Client: What is the target, and where does the binder sit?

Consultant: It is an acyl carrier protein from Micromonospora, or possibly one domain of it. The site is a largely helical, hydrophobic patch with acidic residues nearby.

Client: These are the starting sequences.

Target: MTDNTRWPPGFEALLRRYLTIDEGAELTPEMALAEHGLDSMATVSLLLDLESEYAVTIPDDRLMDFVTTDVGGLWKMLADAGATPSVARDGGGMSR

Binder: SSLIEKFEKIVKEFYSVAEKNKDKFENGDPEVYEAFLGLQKFFNELEDLYYYYKYEGPGDEKKLKKVAAFMEMMLRYLKRLLA

The predicted pose of the binder on its target:
């Protein structure tokens, strides 16, 4: 879970708004989205928030994968679509 | 626009297929039956979300298209469960 390919902090913050995860518990790549409280409405809202945050579009033919994936798979899906790490340091010279 | 027509067609077809085949699911593989039940719940919630975005929100076409795309994928998955 401490892999160098881990998702940016902003991704985790978005997920915690939608998933049922005990406060203080570690978010792990193996956590299945469906097993952590993600109903249909939250699924679409999460997808839309992620697409907006990372300026990517998940292709329609990947939407079933989005529903059935785990946290690690979700980040990989976004990265494959062109997502880059959150711009948490955007106040100081980030190239855009 | 054809989006509302597509939505209505997807809804009608999903519930028709689900109702026509519910005995097959109930009497089949327990894992397939659980998937069928979850899929129906998921689809019903997306239908409610579509109406919410359409009639109570600003009518954001991007959101409506994304919900309909999810619903269409769920219809395809329902049909694969029957194969």
């Amino acid at each position: 879970m401490t892999d160098n390919t881990r998702w940016p902090p902003g991704f985790e913050a978005l997920l915690r708004r939608y998933l049922t995860i005990d406060e203080g518990a570690e978010l792990t790549p193996e956590m299945a989205l469906a097993e952590h409280g993600l109903d249909s409405m939250a699924t679409v809202s999460l997808l839309l928030d992620l697409e907006s945050e990372y300026a990517v579009t998940i292709p329609d033919d990947r939407l079933m994968d989005f529903v059935t994936t785990d946290v690690g798979g979700l980040w990989k899906m976004l990265a494959d679509a062109g997502a880059t790490p959150s711009v948490a340091r955007d106040g100081g010279g980030m190239s855009r | 626009s054809s989006l509302i027509e597509k939505f209505e067609k997807i809804v009608k077809e999903f519930y028709s297929v689900a109702e026509k085949n519910k005995d097959k699911f109930e009497n089949g593989d327990p894992e397939v039956y659980e998937a069928f039940l979850g899929l129906q719940k998921f689809f019903n919630e997306l239908e409610d979300l579509y109406y919410y975005y359409k009639y109570e929100g600003p009518g954001d076409e991007k959101k409506l298209k994304k919900v309909a795309a999810f619903m269409e994928m769920m219809l395809r998955y329902l049909k694969r469960l029957l194969a």

Consultant: All structures and binding effects here are computed predictions, not laboratory measurements. The binder's second and third helices face the target, along a stretch running from target S40 to V67.

Client: Are the binder mutations L46Q, K63E and Y77E predicted to make it stick better? The original residues touch target S40, L48 and M64, respectively.

Consultant: No, predicted binding stays roughly level, so the starting design remains the parent. Q46 hydrogen-bonds to the backbone of target S40, and both glutamates keep the old contacts. Small gains and losses elsewhere may cancel.

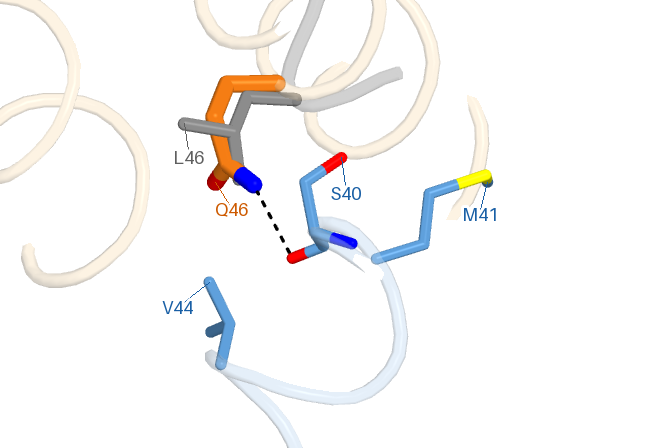
L46Q near target S40, M41 and V44, with the old side chain gray, the new one orange and target residues blue. In every panel, a dashed line is a polar contact in that particular model; some don't hold up in repeat predictions, and the text doesn't count them.

Client: With F42Y and F70M, would predicted binding suffer? F42 touches target S40, T43 and V67, with a backbone hydrogen bond to S40. F70 nestles among target T43, V44, L47, L63, F66 and V67.

Consultant: Yes, predicted binding suffers. Y42 keeps only its packing against target S40, and M70 reaches only target V44 and L63. Thinner hydrophobic packing probably explains it, though either mutation could be responsible.

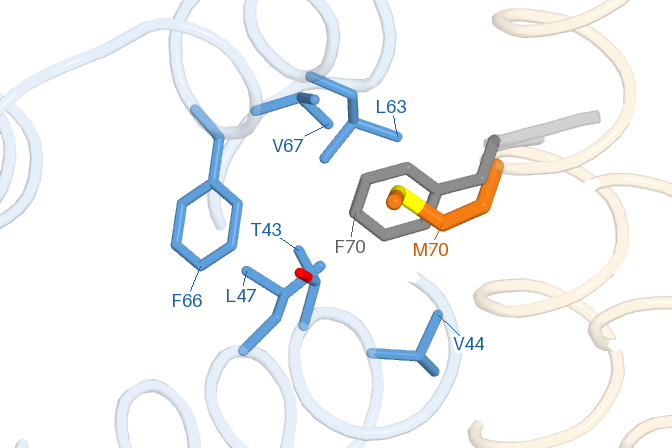
F70M among target T43, V44, L47, L63, F66 and V67.

Client: Might F70V alone, in that same pocket, be expected to bind more poorly?

Consultant: Yes, poorer binding is expected, and no reliable bound arrangement emerges. Valine is hydrophobic but probably too short to fill the ring's space.

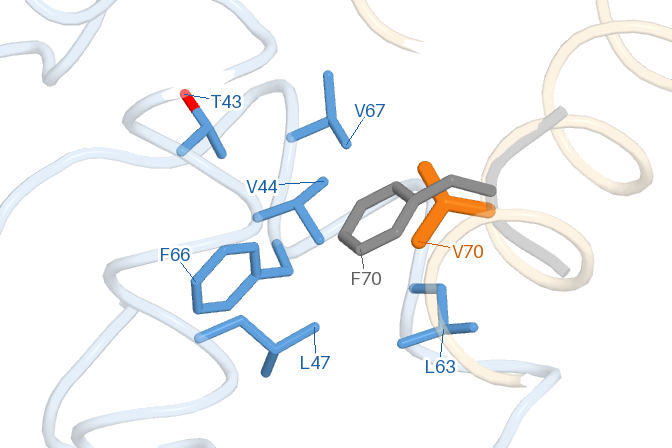
F70V among target T43, V44, L47, L63, F66 and V67.

Client: Do K41E and L49A improve predicted binding? K41 has no steady target contact, while L49 rests against target M41 and V44.

Consultant: Yes, predicted binding improves, and this variant becomes the parent. A49 still touches target M41, binder K66 and V67 now reach target V44, and binder M73 meets target D60. Alanine may let the helices settle closer. E41 makes no steady contact, but its contribution cannot be separated.

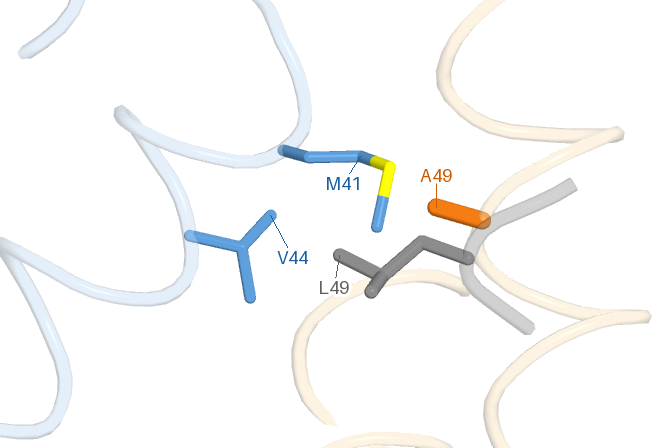
L49A beside target M41 and V44.

Client: Would L46I, K63G and K66I hurt? L46 touches target S40 and K63 target L48. K66 lies along target V44, L47 and L48 and forms a salt bridge with target E51.

Consultant: Yes, predicted binding suffers greatly, with no trustworthy placement. Isoleucine cannot form that salt bridge, and glycine offers no side chain for packing; both may matter.

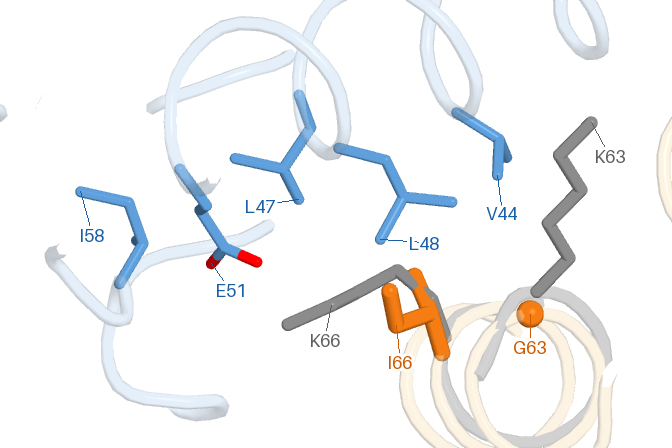
K66I and K63G overlaid on the parent's pose, near target V44, L47, L48, E51 and I58.

Client: Might G38L with E56Y be expected to bind more poorly? Neither original residue steadily contacts the target.

Consultant: Yes, poorer binding is expected. The new residues make no steady contact either. Binder K63 and V67 gain target M41, while binder F70 loses target F66 and binder M74 loses target M64, suggesting an indirect shift.

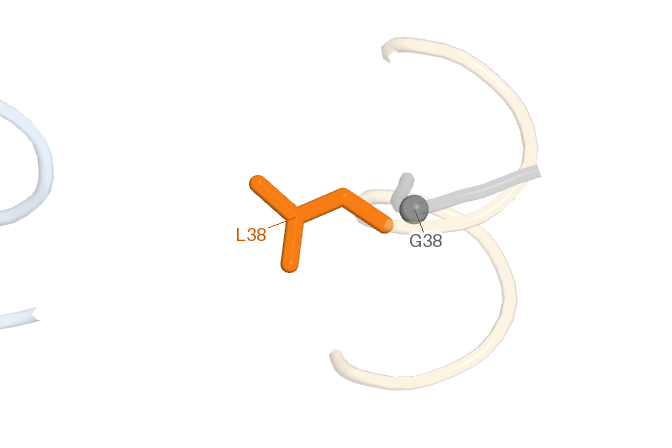
G38L, with no target residue close enough to draw.

Client: Does F70Y strengthen modelled binding? F70 still fills its hydrophobic pocket.

Consultant: No, predicted binding is far worse, and the complex has no dependable pose. Tyrosine adds only a hydroxyl, but burying it probably costs space and leaves a polar group unpaired.

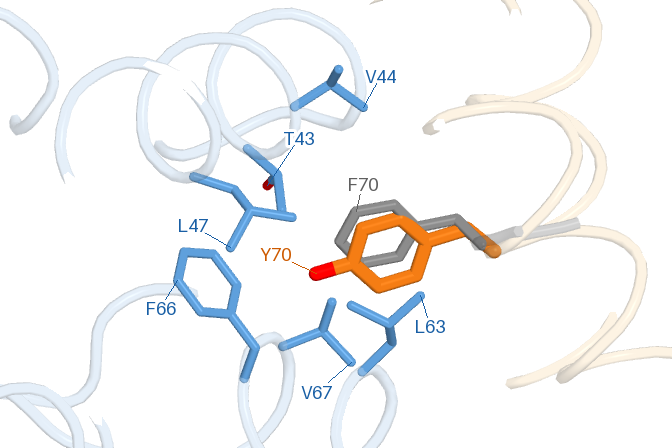
F70Y among target T43, V44, L47, L63, F66 and V67.

Client: Would computed binding suffer with E45R? E45 hydrogen-bonds to target S40, including its backbone.

Consultant: Yes, it is predicted to suffer. R45 only grazes that serine, and the hydrogen bonds disappear. Its long side chain may be hard to accommodate here.

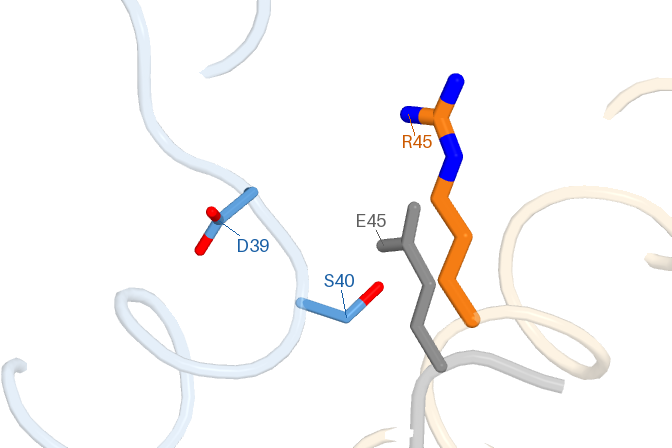
E45R beside target D39 and S40.

Client: Might E45G, replacing the same hydrogen-bonding glutamate, be predicted to bind more poorly?

Consultant: No, it is predicted to bind better, and it becomes the parent. G45 also just brushes target S40, so lost hydrogen bonds alone cannot explain the arginine result. Glycine may relieve crowding or remove repulsion from target D39, though the contacts establish neither.

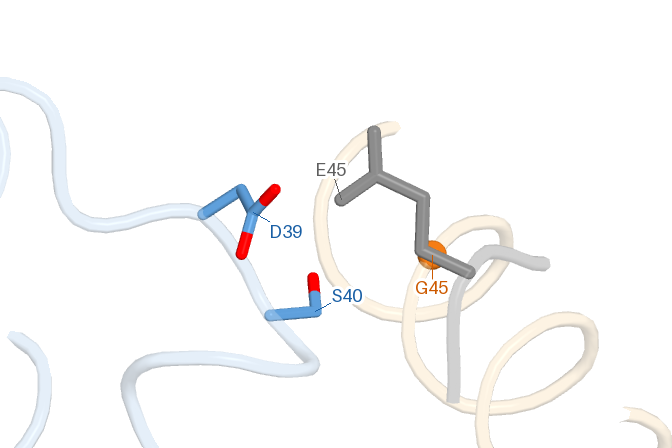
E45G beside target D39 and S40.

Client: Do F70Y and M74E together improve predicted binding? F70 occupies the pocket, and M74 touches target M64 and V67.

Consultant: No, predicted binding is much worse. Y70 retains only target L47 and L63, E74 has no steady contact, and binder Y53 loses its hydrogen bond to target S45. Tyrosine was already damaging alone in an earlier parent, so the glutamate's share is unclear.

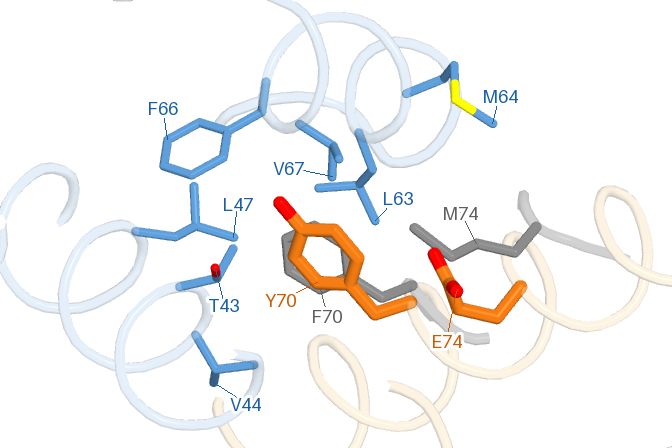
F70Y and M74E near target T43, V44, L47, L63, M64, F66 and V67.

Client: Would I4A, G38L and M73E hurt? Of the originals, only M73 steadily touches the target, at D60 and L63.

Consultant: No, predicted binding holds steady, and the parent stays. E73 keeps only target D60, while A4 and L38 have no steady contacts. The mutations may be harmless or offset one another.

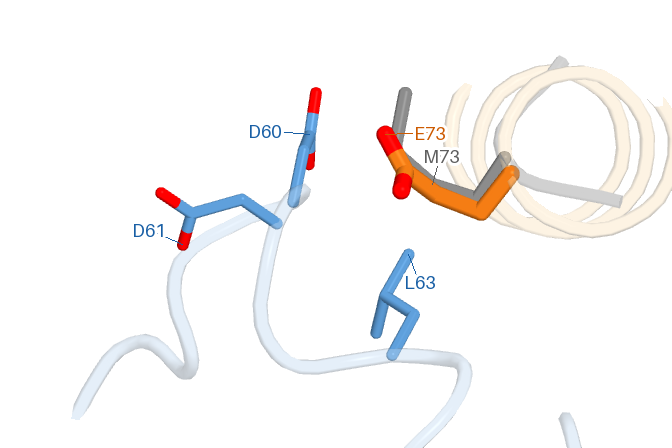
M73E near target D60, D61 and L63.

Client: Might the variant with Y53S, K63Y and K66Q be expected to bind more poorly? Y53 touches target M41 and hydrogen-bonds to target S45. The lysines lie against target L48, and K66 also reaches target V44, L47 and E51.

Consultant: Yes, far poorer binding is expected, with no credible bound structure. Serine has much less reach, and neutral glutamine cannot make a salt bridge. Losing K66 again looks costly, but it is never changed alone.

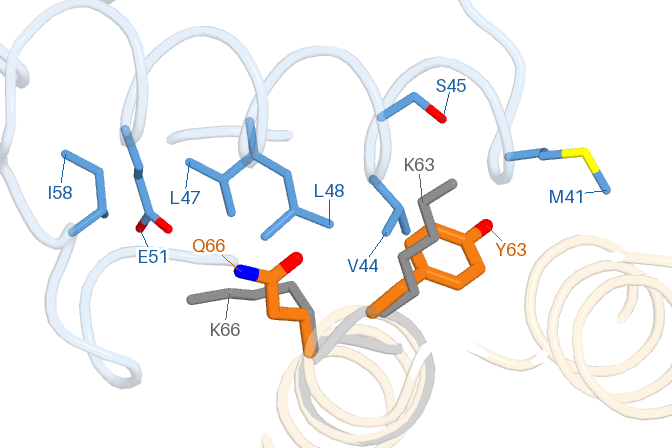
K66Q and K63Y overlaid on the parent's pose, near target M41, V44, S45, L47, L48 and E51.

Client: Do F42K, L46I and A69E help? F42 and L46 meet target S40, F42 also covers target T43 and V67, and A69 skims target D60 and L63.

Consultant: No, predicted binding falls sharply, and placement is uncertain. Lysine may suit the ring's hydrophobic surroundings poorly, and E69 could repel target D60.

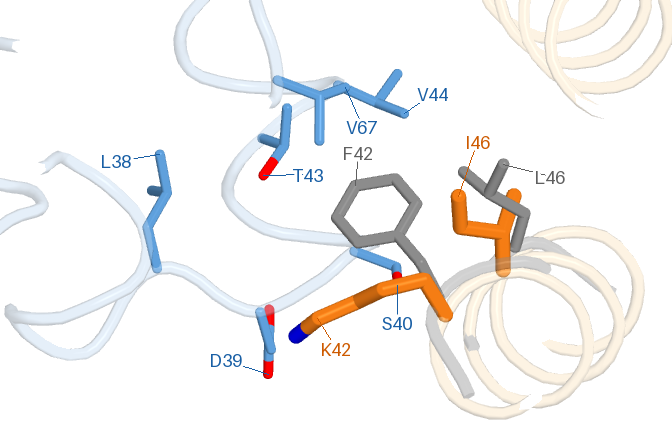
F42K and L46I overlaid on the parent's pose, near target D39, S40, T43, V44 and V67.

Client: Would modelled binding suffer with Y53F, M73L and M74L? Y53 contacts target M41 and S45, M73 target D60 and L63, and M74 target M64 and V67.

Consultant: Yes, predicted binding suffers heavily. F53 gains target V44 but cannot hydrogen-bond to S45. L73 keeps only target L63, L74 only target M64, and binder F70 loses target F66. These conservative swaps seemingly sacrifice both a polar contact and methionine's flexible reach.

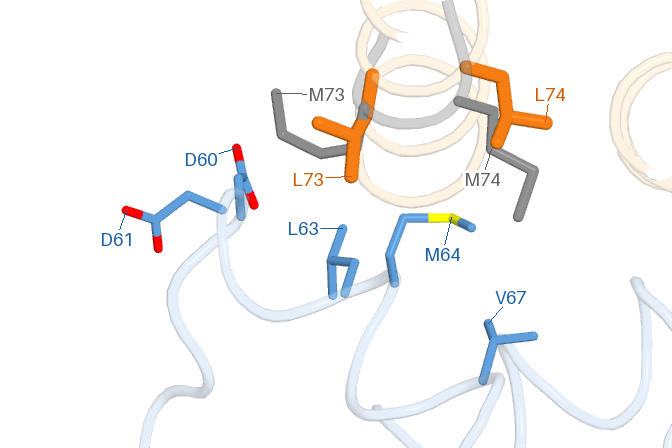
M73L and M74L near target D60, D61, L63, M64 and V67.

Client: Might the L46Y variant be expected to bind more poorly? L46 rests on target S40.

Consultant: Yes, much poorer binding is expected. Y46 adds target V44, and binder K63 gains target V44 and S45. However, binder F42 loses target T43, binder Y52 loses target M41, and binder Y53 loses its hydrogen bond. The bulky ring probably displaces its neighbors.

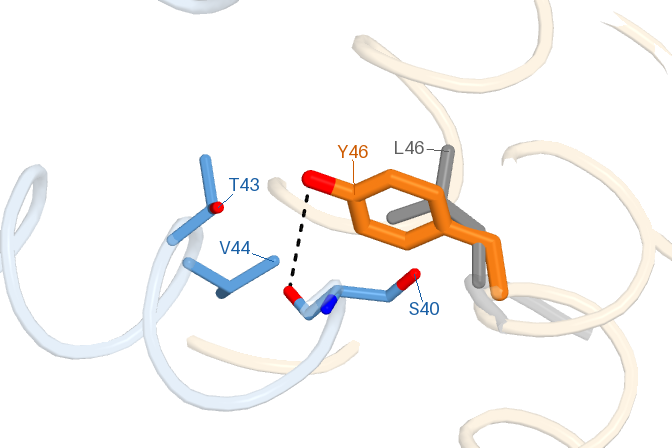
L46Y beside target S40, T43 and V44.

Client: Does S16E improve computed binding? S16, on the first helix, has no steady target contact.

Consultant: No, predicted binding is about the same, so the parent stays. E16 likewise makes no steady contact, which probably explains the tolerance.

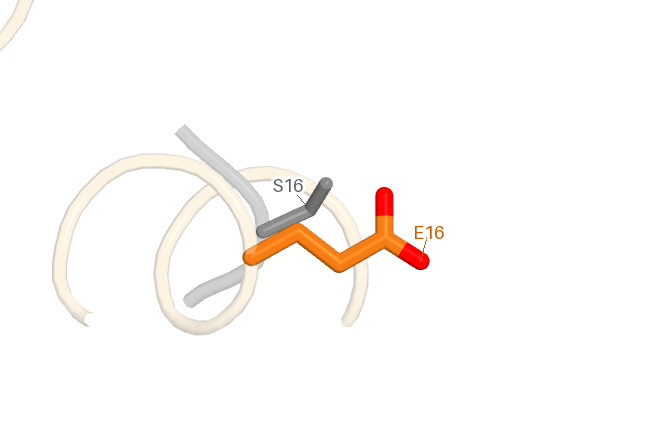
S16E, with no target residue close enough to draw.

Client: Would V11K, K22R and M73E hurt? The first two originals lack steady target contacts, and M73 touches target D60 and L63.

Consultant: No, predicted binding actually improves, and this variant becomes the parent. E73 now lies against target D61, L63 and M64, while K11 and R22 make no steady contact. M73E brought no gain in its earlier combination, so it cannot take sole credit, and the contacts leave the cause unclear.

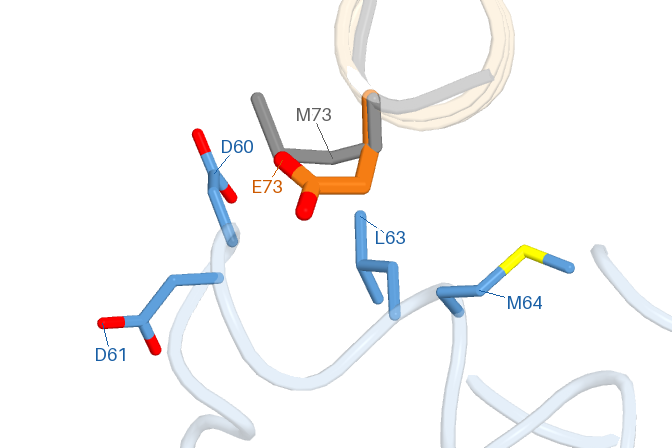
M73E near target D60, D61, L63 and M64.

Client: Which design is best overall?

Consultant: That last variant, carrying V11K, K22R, K41E, E45G, L49A and M73E. It is predicted to bind far better than the start, with a confidently modelled interface.

Its sequence is: SSLIEKFEKIKKEFYSVAEKNRDKFENGDPEVYEAFLGLQEFFNGLEDAYYYYKYEGPGDEKKLKKVAAFMEEMLRYLKRLLA

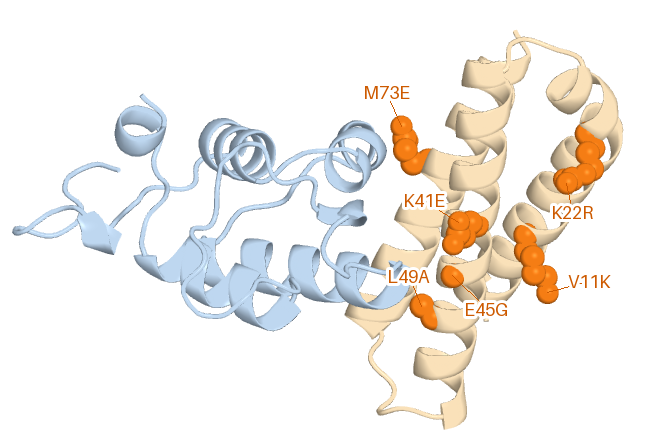
The final complex, with the target pale blue, the binder pale orange and side chains differing from the start as orange spheres.

Client: What does this target want from a binder?

Consultant: The predictions most clearly favor phenylalanine at binder position 70, filling the pocket around target L47, L63 and F66. On evidence from combined mutations, they also favor hydrophobic F42 beside target T43 and V67, K66 pairing with target E51, Y53 hydrogen-bonding to target S45, and flexible M74 against target M64.

Near target S40 and M41 they favor small residues: glycine at binder 45 and, less certainly, alanine at 49. Binder 73 can accept glutamate. They argue against shrinking F70 or adding a hydroxyl to it, against arginine at 45, and against tyrosine at 46.